# Substitutions at a nanobody interface with a bacterial UBP-type domain

The target, from a bacterial UBP-type domain-containing protein: MTCEHLNNLIVENLISKAAYPIFRCEECIKINSRWVHLRICQTCGKMLCCDSSKHQHARRHYEATNHAVVSSAELGELWLWCFADEQGKEY

The starting nanobody (VHH): QLQLVESGGGLVQAGGSMRLSCAASGSISGHIMGWHRQAPGKQRELVAAIGNGVTIYDDSVKGRFTISRDNTKNTVYLQMNSLKVEDTAVYYCARKRIVGNGAEYYWGQGTQVTVSS

The two are predicted to dock like this:
């Protein structure tokens, strides 16, 4: 019912899209692929493509590292997603 | 299902002020709301968004525009000051809802803002 991954996050400490000079999927560029939308891993700060993208790098990153929470990197999207508990949180 | 109705648009002189309102048919408490605009021949672009204590503004409007909300009235506002001709556009209210690990957008019909020089 309650997601501890999301509940333990402090909004003021979120890794913000404002800290990034370039918006790109870090894994797609290695293979010359494109993405639809971007997510930011709240554990390590990697910027990775969403589940609607061909390679779903954010999900694969969760599967490989157990870093459960991402934020949307899209402008005006003030929300988090926990892959482990399949829950979102708007901030 | 959710309906958003914008009002307050019209003609205004450059340098002037205008306040837009967006009335929602249901509760907006705890949800991300935003204002977008679309000028003729251009793509719709974010103007401002408001969450649960966080506000974001496009750089072109920072310091001039203020987004606010009154959750008891299910209404979102956009106060626009120091208006410029380039602010001329149709302004749309939006609700941004998480659906799975993505977002759905609910749009109003838009209200025209025209800034004359």
């Amino acid at each position: 019912m309650t997601c501890e991954h999301l509940n333990n996050l402090i909004v003021e400490n979120l890794i913000s899209k404002a800290a990034y000079p370039i918006f790109r999927c870090e894994e797609c560029i290695k293979i010359n692929s494109r993405w639809v939308h971007l997510r930011i891993c709240q554990t390590c700060g990697k910027m990775l493509c969403c589940d609607s993208s061909k390679h779903q790098h954010a999900r694969r990153h969760y599967e490989a590292t157990n870093h459960a929470v991402v934020s949307s990197a899209e402008l005006g999207e003030l929300w988090l997603w926990c892959f482990a508990d399949e829950q979102g949180k708007e901030y | 299902q959710l309906q958003l109705v914008e009002s307050g648009g019209g003609l205004v002189q450059a340098g002037g002020s205008m306040r837009l309102s967006c009335a929602a048919s249901g509760s907006i408490s705890g949800h991300i709301m935003g204002w977008h605009r679309q000028a003729p021949g251009k793509q719709r672009e974010l103007v401002a968004a408001i969450g649960n204590g966080v506000t974001i503004y496009d750089d072109s409007v920072k310091g001039r525009f203020t987004i606010s909300r009154d959750n008891t009235k299910n209404t979102v506002y956009l106060q626009m000051n120091s208006l410029k001709v380039e602010d001329t556009a149709v302004y749309y209210c939006a609700r941004k809802r998480i659906v799975g690990n993505g977002a759905e957008y609910y749009w109003g019909q838009g209200t025209q803002v025209t800034v004359s020089s």

The site centres on target residues Leu75 to Trp81 and Gly88 to Tyr91, with Arg39 and Asp51 to one side. The nanobody's CDR2 lies against target Leu78 and Tyr91, while CDR3 reaches across target Trp79 and Trp81. Numbering is sequential along each chain, without an antibody scheme.

All structures and outcomes here are computed, and none comes from an experiment. Each design is built on and compared with the current lead, initially the starting nanobody.

## 1. G51A, K96Y, A103V

With G51A in CDR2 and K96Y and A103V in CDR3, computed binding goes down sharply. Lys96 originally hydrogen-bonds to the backbone of target Gly76, while Gly51 and Ala103 only graze the target. The variant has no reliable pose, so the cause is unclear.

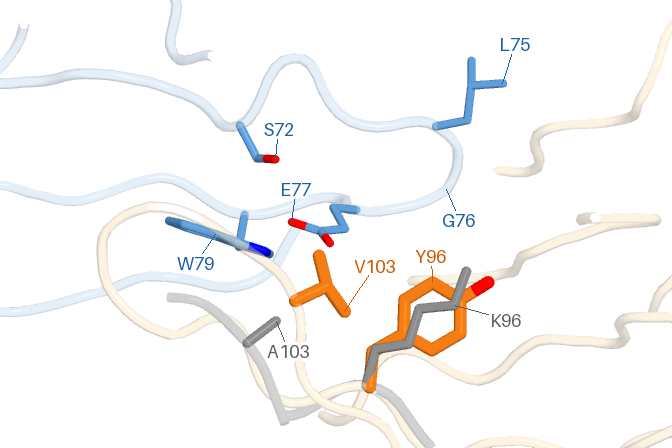
K96Y and A103V, overlaid on the earlier pose near target Gly76, Glu77 and Trp79, with old side chains gray, new ones orange and target residues blue. Only one of the repeated predictions is pictured each time, with dashes for its possible hydrogen bonds; the text follows the consensus of the predictions, so the two can differ.

## 2. G51T

G51T alone scores far below the current lead. Gly51 sits at the edge of target Leu78 and Tyr91, and with threonine the complex cannot be modelled confidently. The position may lack room for a branched side chain, or need glycine's backbone freedom.

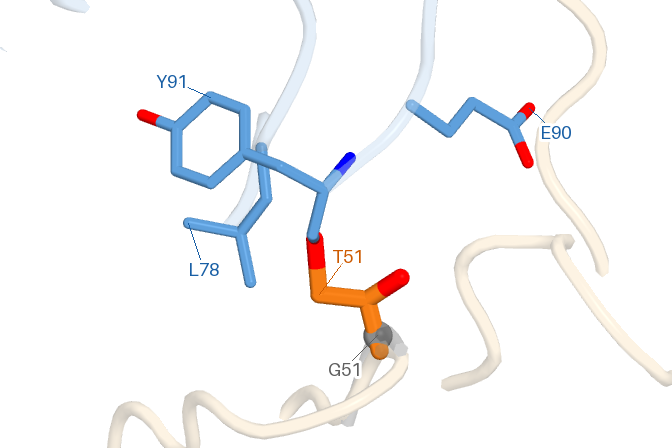
G51T beside target Leu78, Glu90 and Tyr91.

## 3. N52K, I98Q, N101K

Together, N52K, I98Q and N101K are predicted to be strongly deleterious. No dependable pose emerges. Glutamine may poorly replace Ile98 against target Trp79 and Trp81, and Lys101 may repel target Arg39, but these effects cannot be separated from the change at 52.

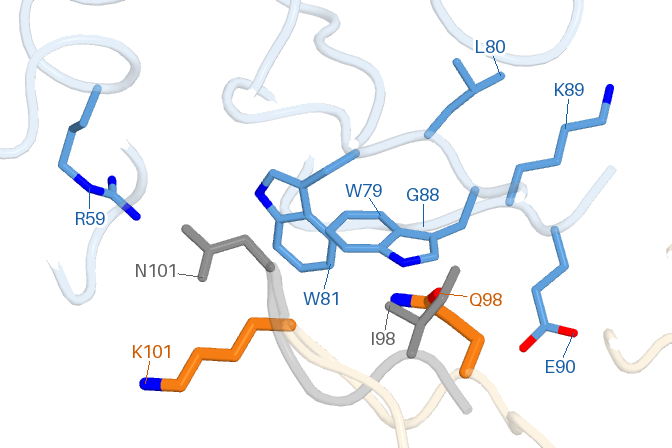
N101K and I98Q, overlaid on the earlier pose near target Arg59, Trp79 and Trp81.

## 4. N52I, N101D, Y105N

The modelled interface improves greatly with N52I, N101D and Y105N, and this design becomes the current lead. Ile52 gives up a hydrogen bond to the backbone of target Glu90, but rests against target Tyr91 and retains the backbone bond to it. Asp101 forms a salt bridge with target Arg39 and adds packing against target Cys50 and Phe83, despite the like charge of target Asp51 nearby.

Asn105 loses tyrosine's contacts with target Glu77, and Lys96 loses its bond to target Gly76. This comparison cannot divide the credit among the substitutions.

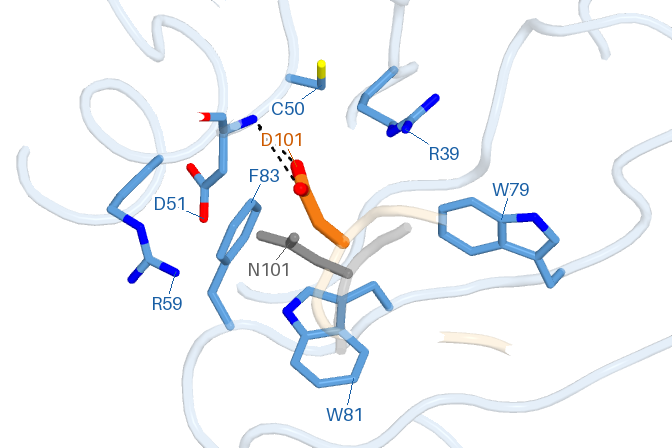
N101D among target Arg39, Cys50, Asp51 and Phe83.

## 5. I50L, I52R, A103W

The design carrying I50L, I52R and A103W comes out far behind in the prediction. Its placement is uncertain. Ala103 lies against target Trp79, where tryptophan may be too bulky, though disturbing Ile52's packing with target Tyr91 could also matter.

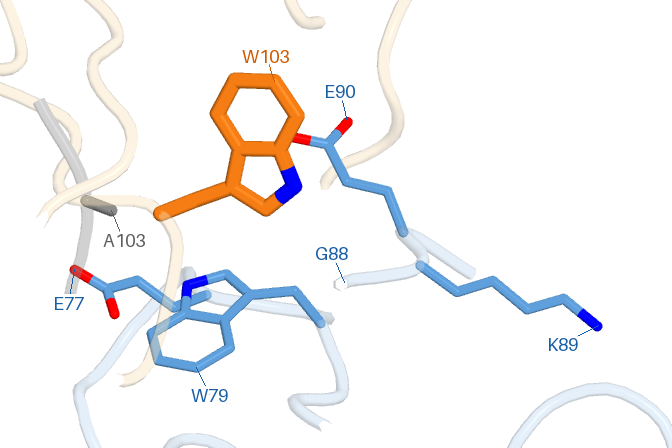
A103W near target Glu77, Trp79 and Glu90.

## 6. I52N, K96Y, D101N

Combining I52N, K96Y and D101N sends computed binding far down. Asn52 regains its bond to target Glu90 but stops packing against target Tyr91, and Asn101 replaces the salt bridge to target Arg39 with a hydrogen bond. Tyr96's new contacts with target Gly76 and Glu77 do not rescue the combination.

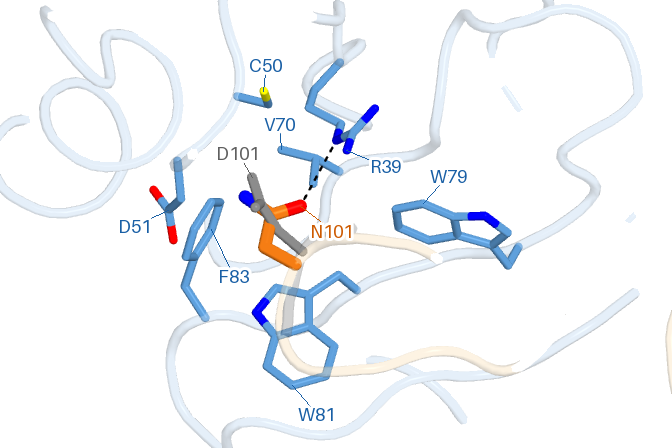
D101N near target Arg39, Asp51 and Trp81.

## 7. G53S, D58N, D101L

With G53S, D58N and D101L, the modelled interface deteriorates severely. There is no trustworthy pose to inspect. Gly53 and Asp58 are peripheral in the current lead, so suspicion falls on Leu101, which cannot pair with the charge of target Arg39.

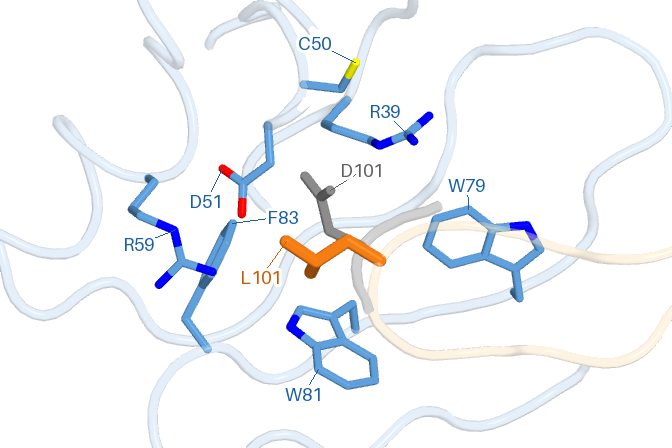
D101L near target Arg39, Asp51 and Phe83.

## 8. G102E

G102E in CDR3 is predicted to be beneficial and joins the current lead. Glycine only brushes target Arg39 and Trp79. Glutamate forms a salt bridge with that arginine, hydrogen-bonds to target His37 and Ser52, and lies against target Cys50. The gain probably comes from reaching a polar patch that glycine leaves unused.

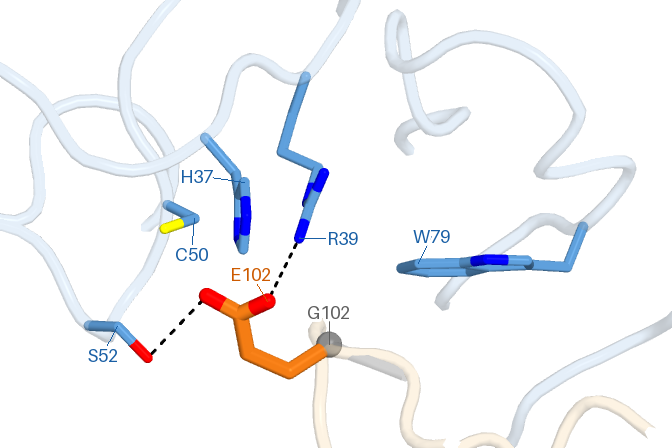
G102E with target His37, Arg39, Cys50 and Ser52.

## 9. D58N

D58N scores about level with the current lead and is not kept. Asp58 scarcely meets target Leu75, and asparagine makes no lasting contact, suggesting that this charge matters little.

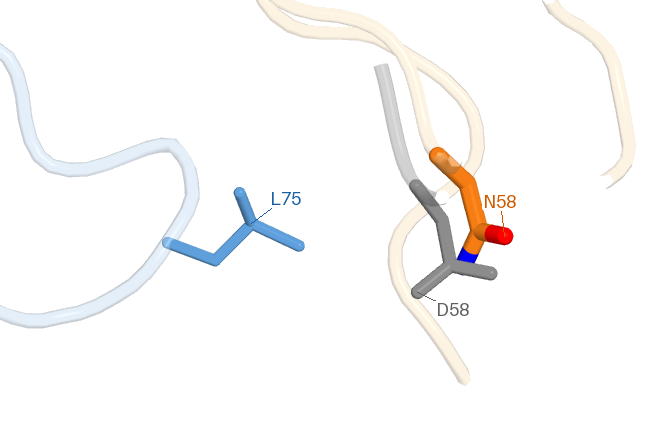
D58N near target Leu75.

## 10. D101N

On its own, D101N makes computed binding go down steeply. Asparagine keeps the backbone hydrogen bond to target Arg39 and bonds to target Asp51, but loses the salt bridge and the packing against target Cys50 and Phe83. Neighbouring Glu102 also loses packing with target His37 and Cys50. Since aspartate and asparagine are nearly the same size, the negative charge is the likely advantage.

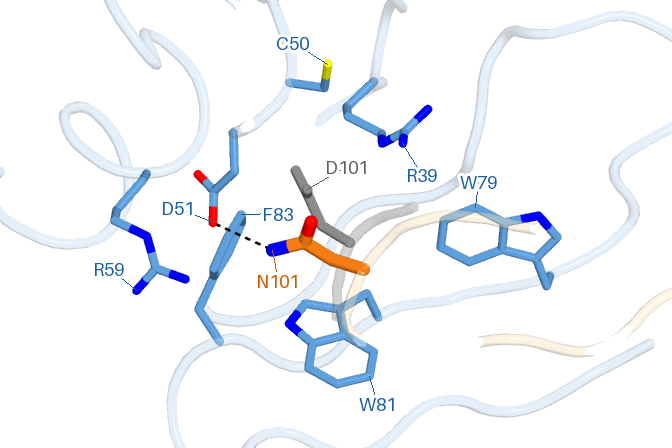
D101N among target Arg39, Cys50, Asp51 and Phe83.

## 11. H31S, V54S, G100I

H31S, V54S and G100I together score far below the current lead. The model finds no convincing pose. Serine could weaken Val54's hydrophobic contact with target Leu78 and Tyr91, and Ile100 could crowd CDR3 near target Trp81, but neither is tested alone.

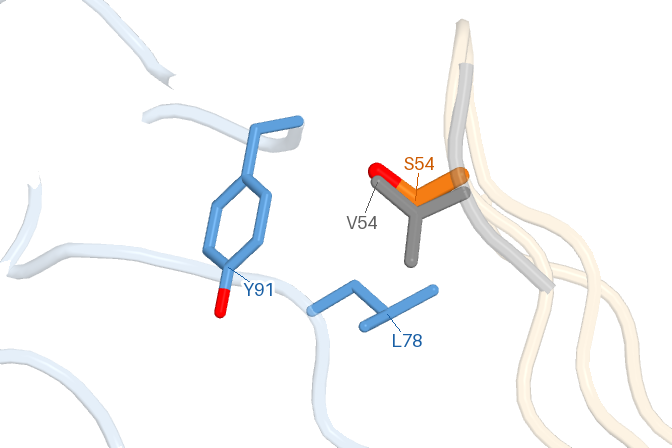
V54S beside target Leu78 and Tyr91.

## 12. A49G

A49G comes out behind in the prediction. Ala49 in CDR2 sits against target Gly76, whereas glycine holds no stable contact. Even a methyl group appears useful where the target's backbone comes close.

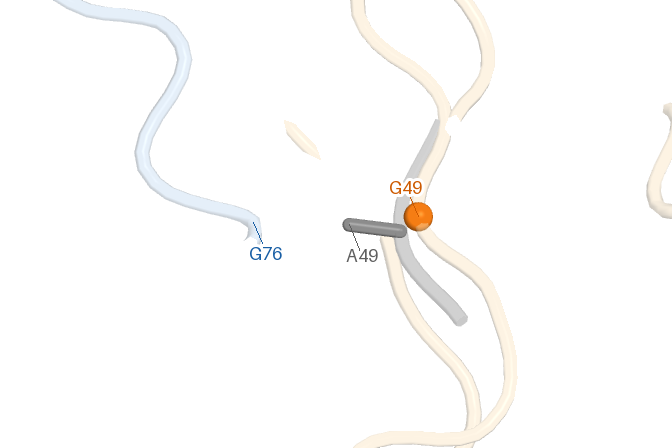
A49G beside target Gly76.

## 13. G53I

G53I is predicted to be neutral, so the current lead stands. Ile53 reaches target Val11, and both it and Val54 gain backbone hydrogen bonds with target Tyr91. Meanwhile, the nanobody's Ile56 loses contact with target Leu78, so gains and losses may cancel.

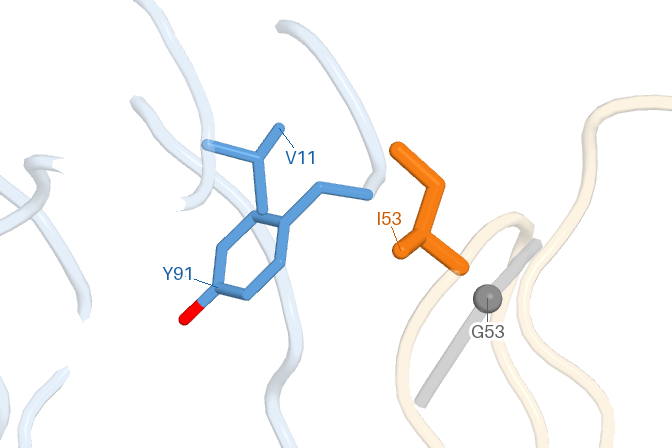
G53I with target Val11 and Tyr91.

## 14. I52N, D101V, A103V

Computed binding falls heavily with I52N, D101V and A103V. The variant cannot be placed reliably. Removing the charge that faces target Arg39 is a plausible cause, as in design 10, though the other substitutions may contribute.

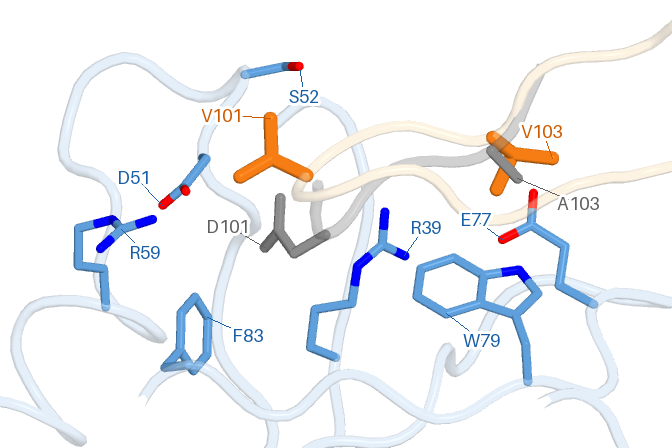
D101V and A103V, overlaid on the earlier pose near target Arg39, Asp51 and Trp79.

## 15. E102D

E102D is predicted to be highly deleterious. Asp102 keeps none of glutamate's steady contacts with target His37, Arg39, Cys50 and Ser52, and Asp101 also loses its salt bridge to target Arg39. The charge is unchanged, so a side chain shorter by one methylene apparently cannot reach the patch and may unsettle the loop.

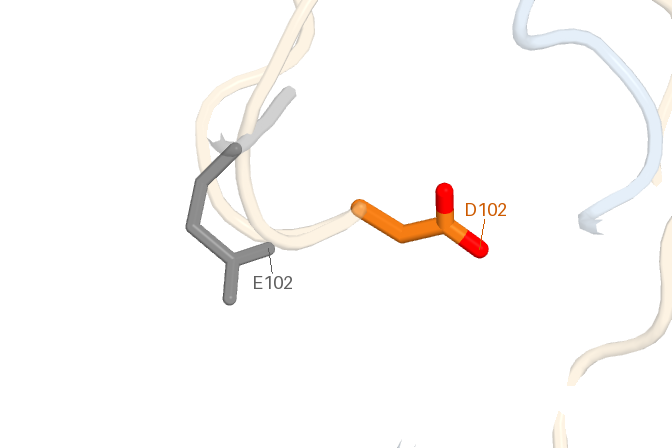
E102D, with the old binder overlaid on the new pose and no target residue near enough to draw.

## 16. K96Q

With K96Q the modelled interface improves, and the substitution is carried forward. Lys96 only skims the target in the preceding lead, whereas glutamine lies against target Glu77 and hydrogen-bonds to target Trp79. In CDR2, Ile52 gains contact with target Glu90, and Gly53 a backbone bond with target Tyr91. A shorter, neutral amide seems to fit here better than lysine.

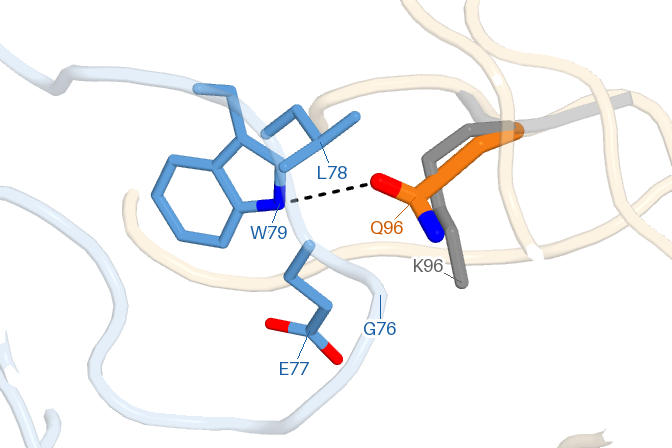
K96Q beside target Gly76, Glu77 and Trp79.

## 17. D101I

D101I scores far below the current lead. Isoleucine retains the backbone bond to target Arg39 and touches target Val70, Trp81 and Phe83, but cannot form the salt bridge. Gly53 also loses its bond to target Tyr91. Hydrophobic packing appears to be a poor replacement for charge pairing here.

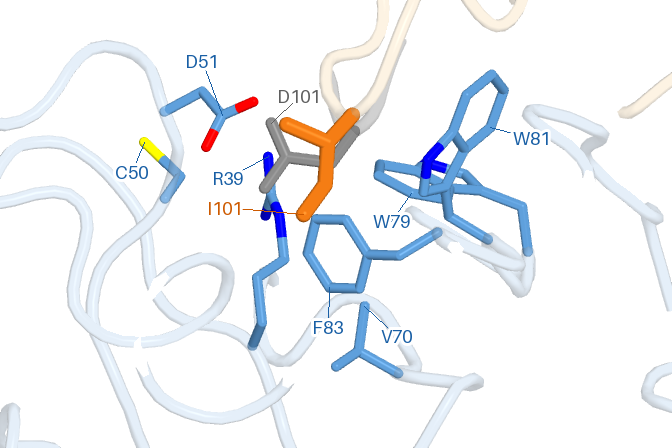
D101I among target Arg39, Val70, Trp81 and Phe83.

## The final design and what the target wants

The best design is number 16, which carries N52I, K96Q, N101D, G102E and Y105N. Its predicted binding is far above that of the start, and its interface is modelled with confidence.

Final sequence: QLQLVESGGGLVQAGGSMRLSCAASGSISGHIMGWHRQAPGKQRELVAAIGIGVTIYDDSVKGRFTISRDNTKNTVYLQMNSLKVEDTAVYYCARQRIVGDEAENYWGQGTQVTVSS

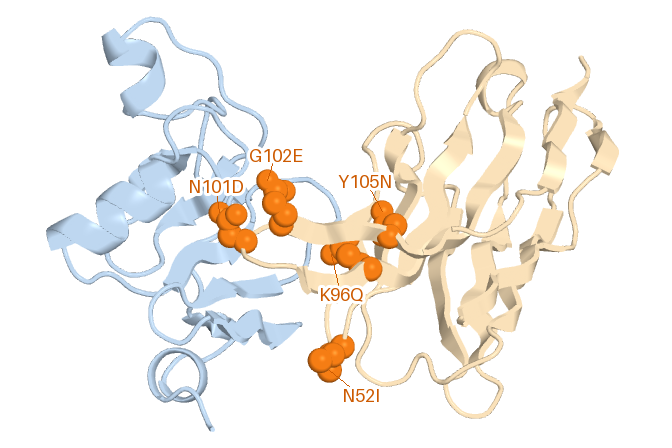
The final complex, with the target pale blue, the binder pale orange and side chains that differ from the start as orange spheres.

The predictions favor an acidic pair in CDR3 facing target Arg39: aspartate at 101, and glutamate at 102, long enough to reach target His37 and Ser52. They also favor glutamine at 96 as a hydrogen-bond partner for target Trp79.

Hydrophobic side chains carry much of the remaining modelled interface, although most are not tested singly. The nanobody's Ile32, Ile98 and Ala103 cover target Trp79, while Ile52 and Val54 meet target Tyr91, supported by CDR2 backbone hydrogen bonds. Leu46 and Ala49 lie against target Gly76.

The predictions argue against removing the charge at binder position 101, shortening 102, placing threonine at 51 or dropping the methyl at 49. Positions 53 and 58 tolerate the single substitutions tried, without predicted gain.